# Designing a minibinder against hydrogenase 3 maturation protease

The surface this binder covers is a hydrophobic patch of helix and loop residues, edged by charged and polar side chains. It belongs to hydrogenase 3 maturation protease from candidate division MSBL1, and the 79-residue binder meets it mainly through its second and third helices. All structures here, and all verdicts on whether binding rises, falls or holds, are computed rather than measured.

Target sequence: MKSGALNFEIDGRVVLLGIGNESKWDDAAGVKVVKEVAKMIDSERVLSVNAGTIPEKFTSKVKDFEPDHILLIDTVDIGEEPGTVSVVDPEAIVNQKISTHRLPLSMLMEYLEKETGGEVFLIGIQPGEVKMGVGMSNSVQEAVEDLTEFLSEKLKRNIENC

Starting binder sequence: MEELQREFAELFKAIDEDQGKFYTFQVRKILEMIEDGSASEEQIRGRISSLQAQADAALKTEAQKRRLAELIERLRALL

Structure prediction before any mutation:
């Protein structure tokens, strides 16, 4: 995993919101991470949501969980090498065309923050290839595996320290 | 402007409740940006176009989509 800047603290109640299209190669990455973390973490303090391509349909579910932190996980063109993972400022997205058929993530993050009072982060995975079909490029698949492990370990520590 | 906000909110009752609330939130933010001059006309037009694309994809009938286009036109006319 190419780590851009994954230095952040999470504690308390955490939502993972996986965003993407599983039929569009690397665009599946965010959903895949959340699905894999859900297999490794079973805690009342963690809610994993497969939001697919319509994350705004899940805002009540997120609000009802009363999270302290909300992690949006999505493929984002941040101008880096494929498989780069970082915490992303949504205003710094280099190529908005990857998300033009989706809502602006900055508006969703603001809405979720308003509705929950929680701190919202965007974890972006730089895609290599986005096309029709099931699968992922090797670099993005490695990033998914590494991010899954990273988040699972961070969440386990959070759960243990409570 | 509050009348236009209400007309959008009424239209958005025709779609998923969470989507509708989020789109209604976006209309309110756009109207605020227009009123307080906090953003450029280009930025506001971009947000309006994004909202229209999102809502058009979520609405089910042609009558609802025509209504959306009418309300979007009225929103753009405030610029």
């Amino acid at each position: 995993m190419k780590s851009g800047a994954l230095n952040f603290e999470i504690d308390g109640r955490v939502v993972l919101l996986g965003i993407g299209n599983e039929s569009k190669w690397d665009d599946a990455a965010g959903v895949k991470v959340v699905k894999e973390v859900a297999k490794m973490i079973d805690s009342e303090r963690v809610l994993s949501v497969n939001a697919g391509t319509i994350p705004e349909k899940f805002t009540s579910k997120v609000k009802d969980f009363e999270p302290d932190h909300i992690l949006l996980i999505d493929t984002v063109d941040i101008g880096e090498e494929p498989g780069t993972v970082s915490v992303v400022d949504p205003e710094a997205i280099v190529n908005q065309k990857i998300s033009t058929h989706r809502l602006p993530l900055s508006m969703l993050m603001e809405y979720l923050e308003k509705e929950t009072g929680g701190e919202v982060f965007l974890i972006g995975i730089q895609p290599g290839e986005v096309k029709m079909g099931v699968g992922m490029s090797n670099s993005v698949q490695e990033a998914v595996e590494d991010l899954t492990e990273f988040l699972s370990e961070k969440l386990k520590r959070n759960i243990e320290n409570c | 402007m509050e009348e236009l906000q209400r007309e959008f909110a009424e239209l958005f009752k025709a779609i998923d409740e969470d989507q509708g609330k989020f789109y209604t939130f976006q209309v309110r933010k756009i109207l605020e940006m227009i009123e307080d001059g906090s953003a450029s006309e280009e930025q506001i037009r971009g947000r309006i176009s994004s909202l229209q694309a999102q809502a058009d994809a979520a609405l089910k009938t042609e009558a609802q989509k025509r209504r959306l286009a009418e309300l979007i036109e009225r929103l753009r006319a405030l610029l």

Each candidate makes two mutations in the working design, which is the best binder so far.

1. What do Phe25Ile and Lys29Tyr do to the starting design? In the binder's second helix, Phe25 lies against target Met107, Glu110, Tyr111 and Lys114, while Lys29 touches Met107 and forms a salt bridge with Glu110. Computed binding goes down, so neither mutation is kept. The binder shifts, leaving Ile25 on target Tyr111 alone and Tyr29 against Glu110 and Lys114. Losing the aromatic ring at 25, the salt bridge, or both is the likely cost.

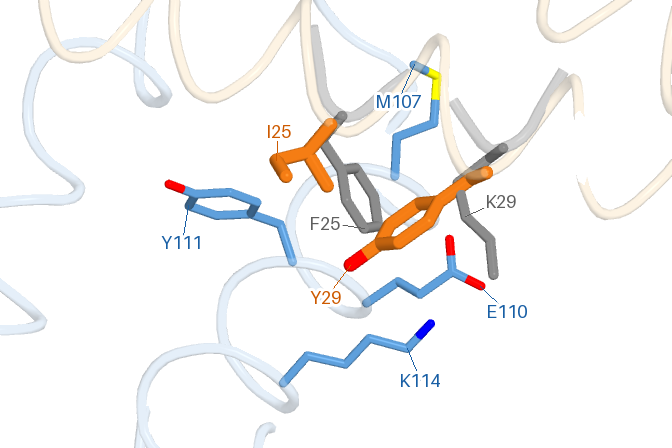
Phe25Ile and Lys29Tyr, with old side chains in gray, new ones in orange, and target Met107, Glu110, Tyr111 and Lys114 in blue. The close-ups each come from a single predicted structure, whose polar contacts are dashed; the discussion ignores those that don't recur across predictions.

2. How does the binder fare with Phe22His and Tyr23Glu? Phe22 nestles among target Glu56, Leu103, Met107, Leu108 and Tyr111, and Tyr23 hydrogen-bonds to that same glutamate. The pair is computed to be strongly unfavorable and is dropped. No reliable bound arrangement emerges. Plausibly, histidine is too polar for this greasy site, and the new glutamate may repel target Glu56.

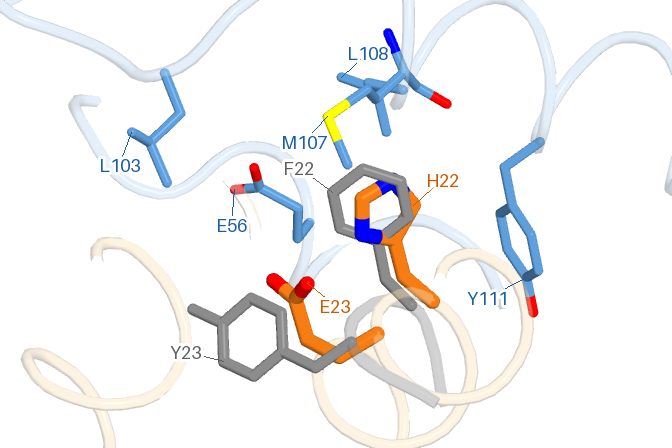
Phe22His and Tyr23Glu beside target Glu56, Leu103, Met107, Leu108 and Tyr111.

3. What follows from Gln19Tyr and Gln26Glu? Gln19 touches target Ile54, Glu56 and Lys57, with a hydrogen bond to Glu56, while Gln26 rests on target Met107. Computed binding falls sharply, and the working design stays. The candidate cannot be placed with confidence, so a bulky ring at 19 and a charge beside methionine are only possible causes.

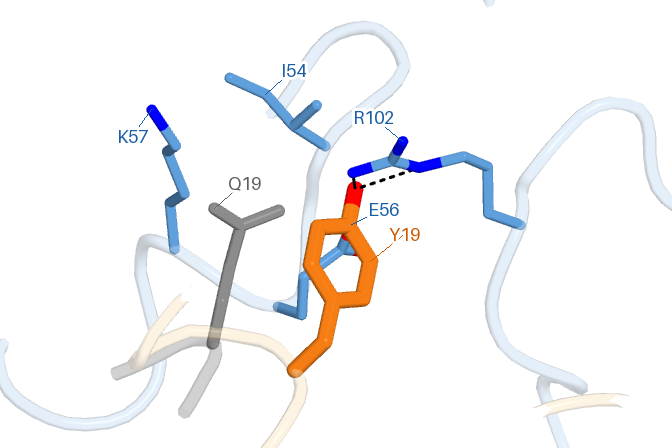
Gln19Tyr with target Ile54, Glu56, Lys57 and Arg102.

4. What about Gln19Arg, paired with Gly46Ala? This replaces the same glutamine bonded to target Glu56, along with a third-helix glycine that has no stable target contact. The change is computed to be favorable, and this candidate becomes the working design. Arg19 lies against target Glu56 and Lys57, despite sharing the lysine's charge, and Ala46 makes no lasting contact. Binder Asp16 loosens from target Lys57, and binder Tyr23 loses its hydrogen bond. These contacts do not explain the gain, though alanine may stabilize the helix.

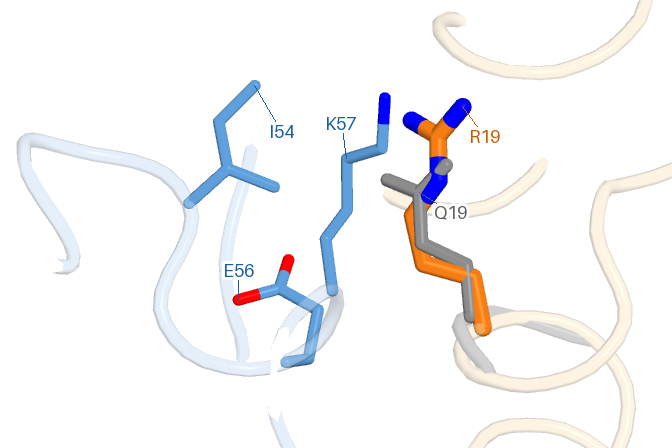
Gln19Arg with target Ile54, Glu56 and Lys57.

5. How do Asp18Asn and Lys21Glu affect the interface? Asp18 sits against target Lys57 and Ser60, hydrogen-bonding to the serine's side chain and backbone, whereas Lys21 only grazes target Tyr111. Computed binding drops steeply, and the pair is discarded. There is no trustworthy pose to inspect. Asparagine may be a poorer partner for the serine than a charged carboxylate, but the charge reversal at 21 could also contribute.

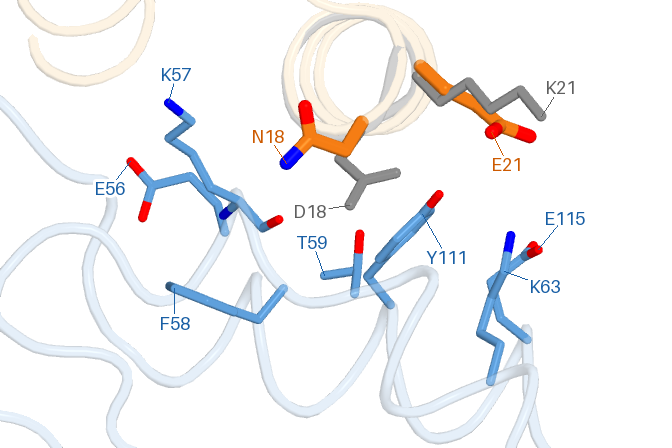
Asp18Asn and Lys21Glu overlaid on the working design's pose, near target Glu56, Lys57, Thr59 and Tyr111.

6. What comes of Ala46Ser and Ala57Pro, which replace two third-helix alanines with no regular target contact? Computed binding is essentially unchanged, and the working design keeps both alanines. Neither new residue engages the target. Proline often disrupts a helix, but this one lies near the helix's end, where it may be easier to accommodate.

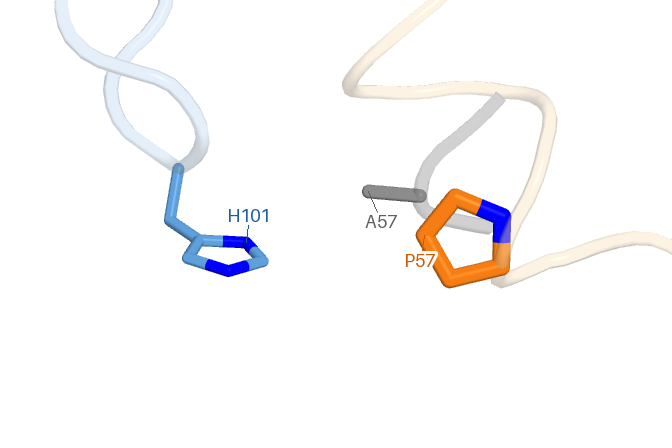
Ala57Pro with target His101.

7. How does binding respond to Glu35Arg and Glu42Ala? These glutamates, in the binder's second and third helices respectively, have no persistent partner on the target. The pair is computed to be about neutral and is not adopted. The replacements also stay off the interface, which probably explains why a considerable shift in charge matters so little.

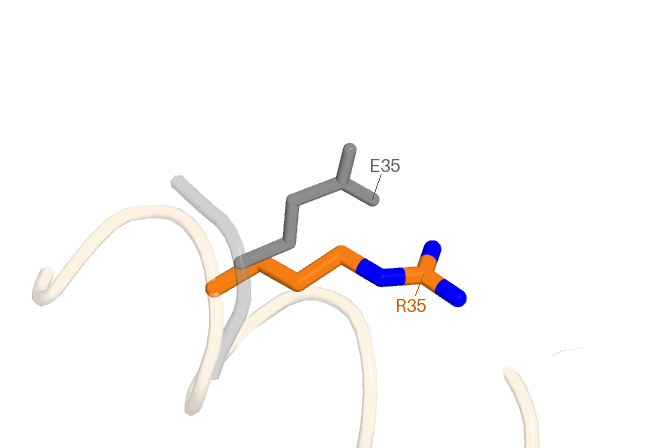
Glu35Arg, with no target residue near enough to draw.

8. What happens with Ser50Glu and Leu51Lys in the third helix? Ser50 touches target Leu103, and Leu51 has no consistent target contact. Computed binding goes down a long way, so both mutations are rejected. Glu50 merely brushes target Leu103 and Pro104, and Lys51 finds no partner. A carboxylate may suit this nonpolar loop poorly, and losing the leucine may disturb the binder's own packing.

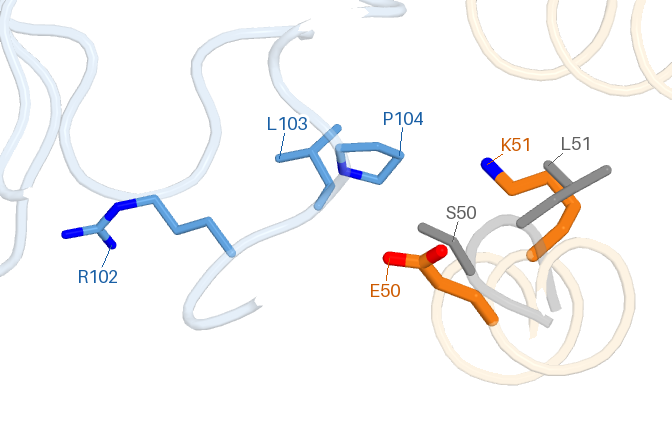
Ser50Glu and Leu51Lys near target Arg102, Leu103 and Pro104.

9. Where do Phe22Met and Ser50Asp lead? Phe22 occupies the hydrophobic site that includes target Leu103 and Met107, and Ser50 also meets that leucine. The candidate is computed to be unfavorable and is set aside. Met22 keeps the ring's partners except Met107, and Asp50 moves to target Pro104. Binder Lys29 also leaves Met107, while binder Arg47 gains a salt bridge to target Glu110. Thinner coverage of Met107, or an acid beside the loop, may outweigh that new pairing.

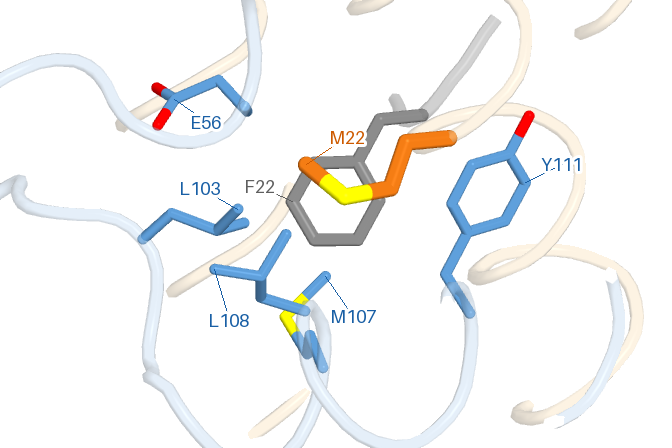
Phe22Met among target Glu56, Leu103, Met107, Leu108 and Tyr111.

10. What is the effect of Phe25Tyr and Gln26Asn? Phe25 spans target Met107, Glu110, Tyr111 and Lys114, and Gln26 leans on the same methionine. Computed binding holds roughly level, and the working design is unchanged. Tyr25 retains target Tyr111 and Lys114, and Asn26 still reaches target Met107. An aromatic ring against the tyrosine and lysine may be most of what position 25 needs.

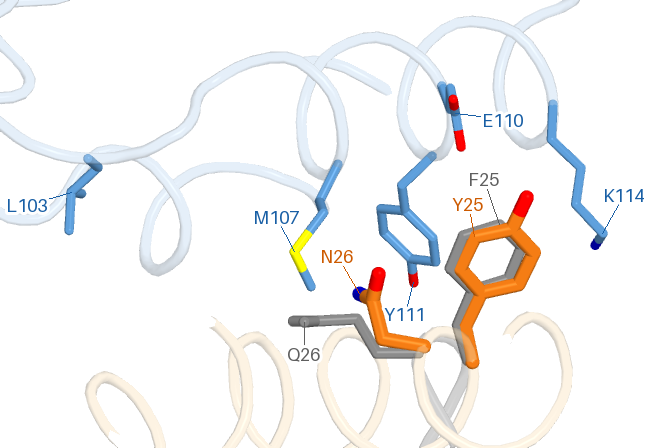
Phe25Tyr and Gln26Asn with target Leu103, Met107, Glu110, Tyr111 and Lys114.

11. How do Asp18Ser and Phe22Leu compare with the residues they replace? Asp18 supplies the hydrogen bonds to target Ser60, and Phe22 fills the space by target Leu103, Met107, Leu108 and Tyr111. The pair is computed to be highly unfavorable and is not kept. No dependable complex is predicted. Serine may be too short to preserve the bonds and leucine too small to replace the ring, although their effects cannot be separated.

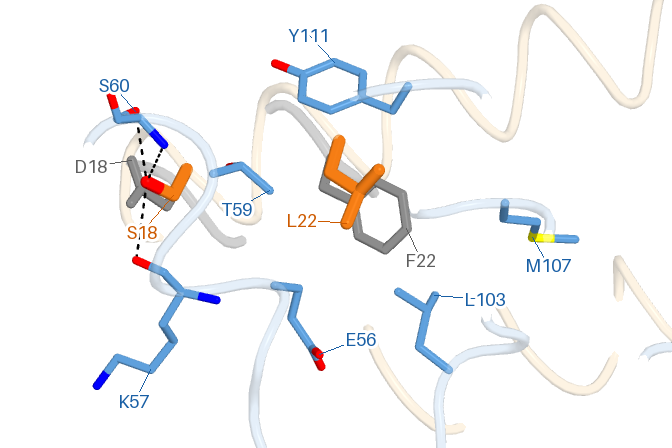
Asp18Ser and Phe22Leu near target Lys57, Ser60, Leu103, Met107 and Tyr111.

12. What results from Arg19Asp and Phe22Ile? Arg19 runs alongside target Glu56 and Lys57, while Phe22 touches that glutamate and the hydrophobic patch. Computed binding plunges, and the candidate is dropped. Its position on the target is uncertain. Aspartate could repel target Glu56, and branched isoleucine probably cannot reproduce the fit of a flat ring.

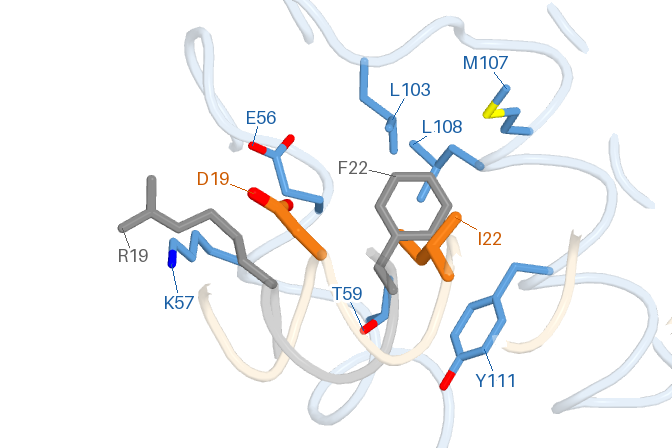
Arg19Asp and Phe22Ile near target Glu56, Lys57, Leu103, Met107 and Tyr111.

13. What do Asp18Arg and Phe25Val bring? Asp18 is bonded to target Ser60 next to Lys57, and Phe25 covers target Tyr111 and its helical neighbors. The combination is computed to be very unfavorable, so the working design stands. The prediction offers no convincing pose. Arginine would put a long, positive side chain near target Lys57 and likely disrupt the serine bonds, while valine offers less packing surface.

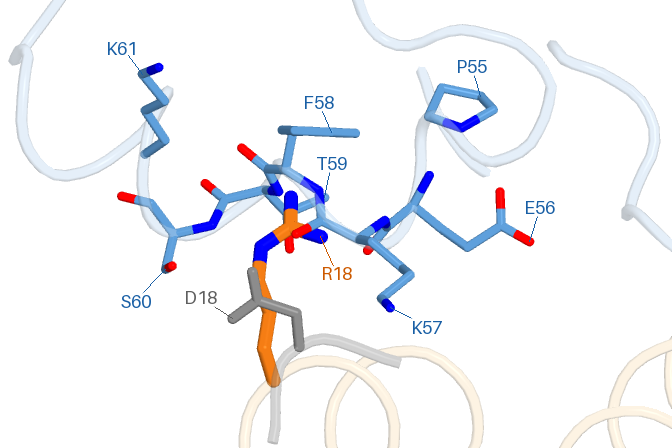
Asp18Arg overlaid on the working design's pose, beside target Pro55 through Lys61.

14. How do Asp16Thr and Leu51Phe play out? Asp16, in a binder loop, only skims target Lys57, and Leu51 has no sustained target contact. Computed binding goes down, and neither mutation is carried forward. Neither new side chain holds on to the target, yet binder Arg19 gains contact with target Ile54, forms a salt bridge with Glu56 and escapes the charge of Lys57. These contacts do not account for the decline, which might reflect strain from a larger residue at 51.

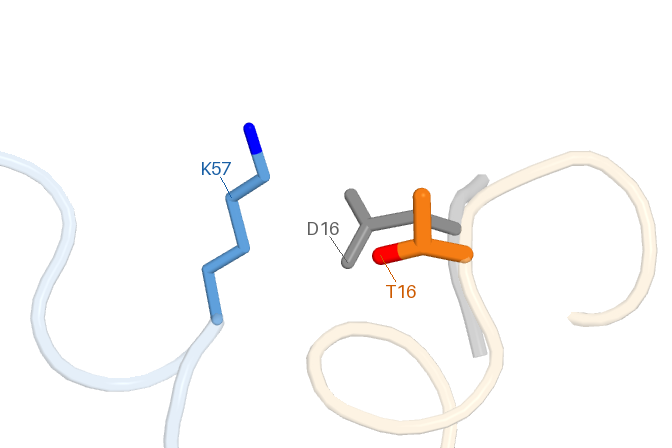
Asp16Thr with target Lys57.

15. What about Gln26Thr and Gln54Phe, where the binder's glutamines touch target Met107 and Leu103, respectively? Computed binding stays about the same, and the glutamines remain in the working design. Thr26 keeps target Met107, Phe54 meets target Arg102 and Leu103, and binder Ser50 picks up target Pro104. Both mutated positions seem tolerant, and added contacts need not improve predicted binding.

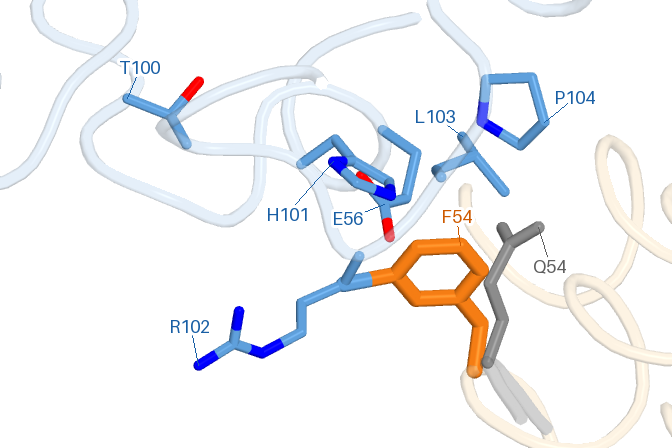
Gln54Phe near target Glu56 and the loop from Thr100 through Pro104.

16. How does the design fare with Gln43Lys and Arg47Tyr in the third helix? Gln43 has no stable target contact, while Arg47 in the working design touches target Met107 and forms a salt bridge with target Glu91. Computed binding goes up, and both mutations are kept. Tyr47 settles against target Ile98, Pro104 and Met107, whereas Lys43 remains unengaged. Covering this nonpolar surface with a ring may be worth more than the salt bridge, though the tyrosine is not tested alone.

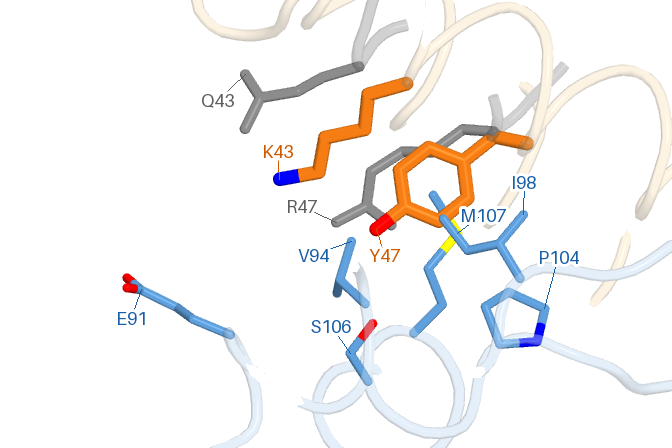
Arg47Tyr and Gln43Lys with target Glu91, Val94, Ile98, Pro104, Ser106 and Met107.

The best design overall is candidate 16, which carries Gln19Arg, Gln43Lys, Gly46Ala and Arg47Tyr. Its computed binding is far better than that of the starting design, and its interface is predicted with confidence.

Final binder sequence: MEELQREFAELFKAIDEDRGKFYTFQVRKILEMIEDGSASEEKIRAYISSLQAQADAALKTEAQKRRLAELIERLRALL

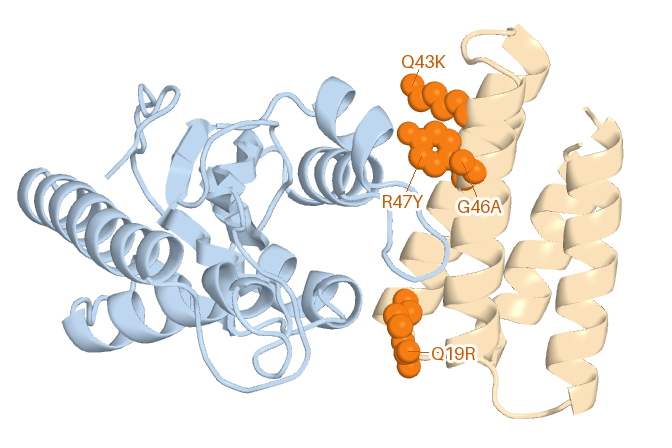
The whole final complex, with the target in pale blue, the binder in pale orange and the side chains that differ from the start as orange spheres.

The predictions favor a binder whose second helix combines polar anchoring with aromatic packing. Binder Asp18 hydrogen-bonds to target Ser60, and Phe22 sits among target Leu103, Met107, Leu108 and Tyr111. Every candidate that replaces either one loses predicted binding, though always with a second mutation present. Around them, the favored arrangement has Arg19 beside target Glu56, phenylalanine or tyrosine at 25 against target Tyr111 and Lys114, and Lys29 paired with target Glu110. Position 26 accepts neutral polar side chains against target Met107.

On the third helix, the predictions favor covering the target's nonpolar loop. Binder Ala46 meets target Ile98 in the final design, Tyr47 spans target Ile98, Pro104 and Met107, and Ala53 touches target Thr100. Either glutamine or phenylalanine serves at 54, beside target Leu103. As far as paired mutations can show, the changes to avoid are replacing Asp18, removing the ring of Phe22 or Phe25, putting acids at 19, 23, 26 or 50, and exchanging Leu51 for a charged or bulkier residue.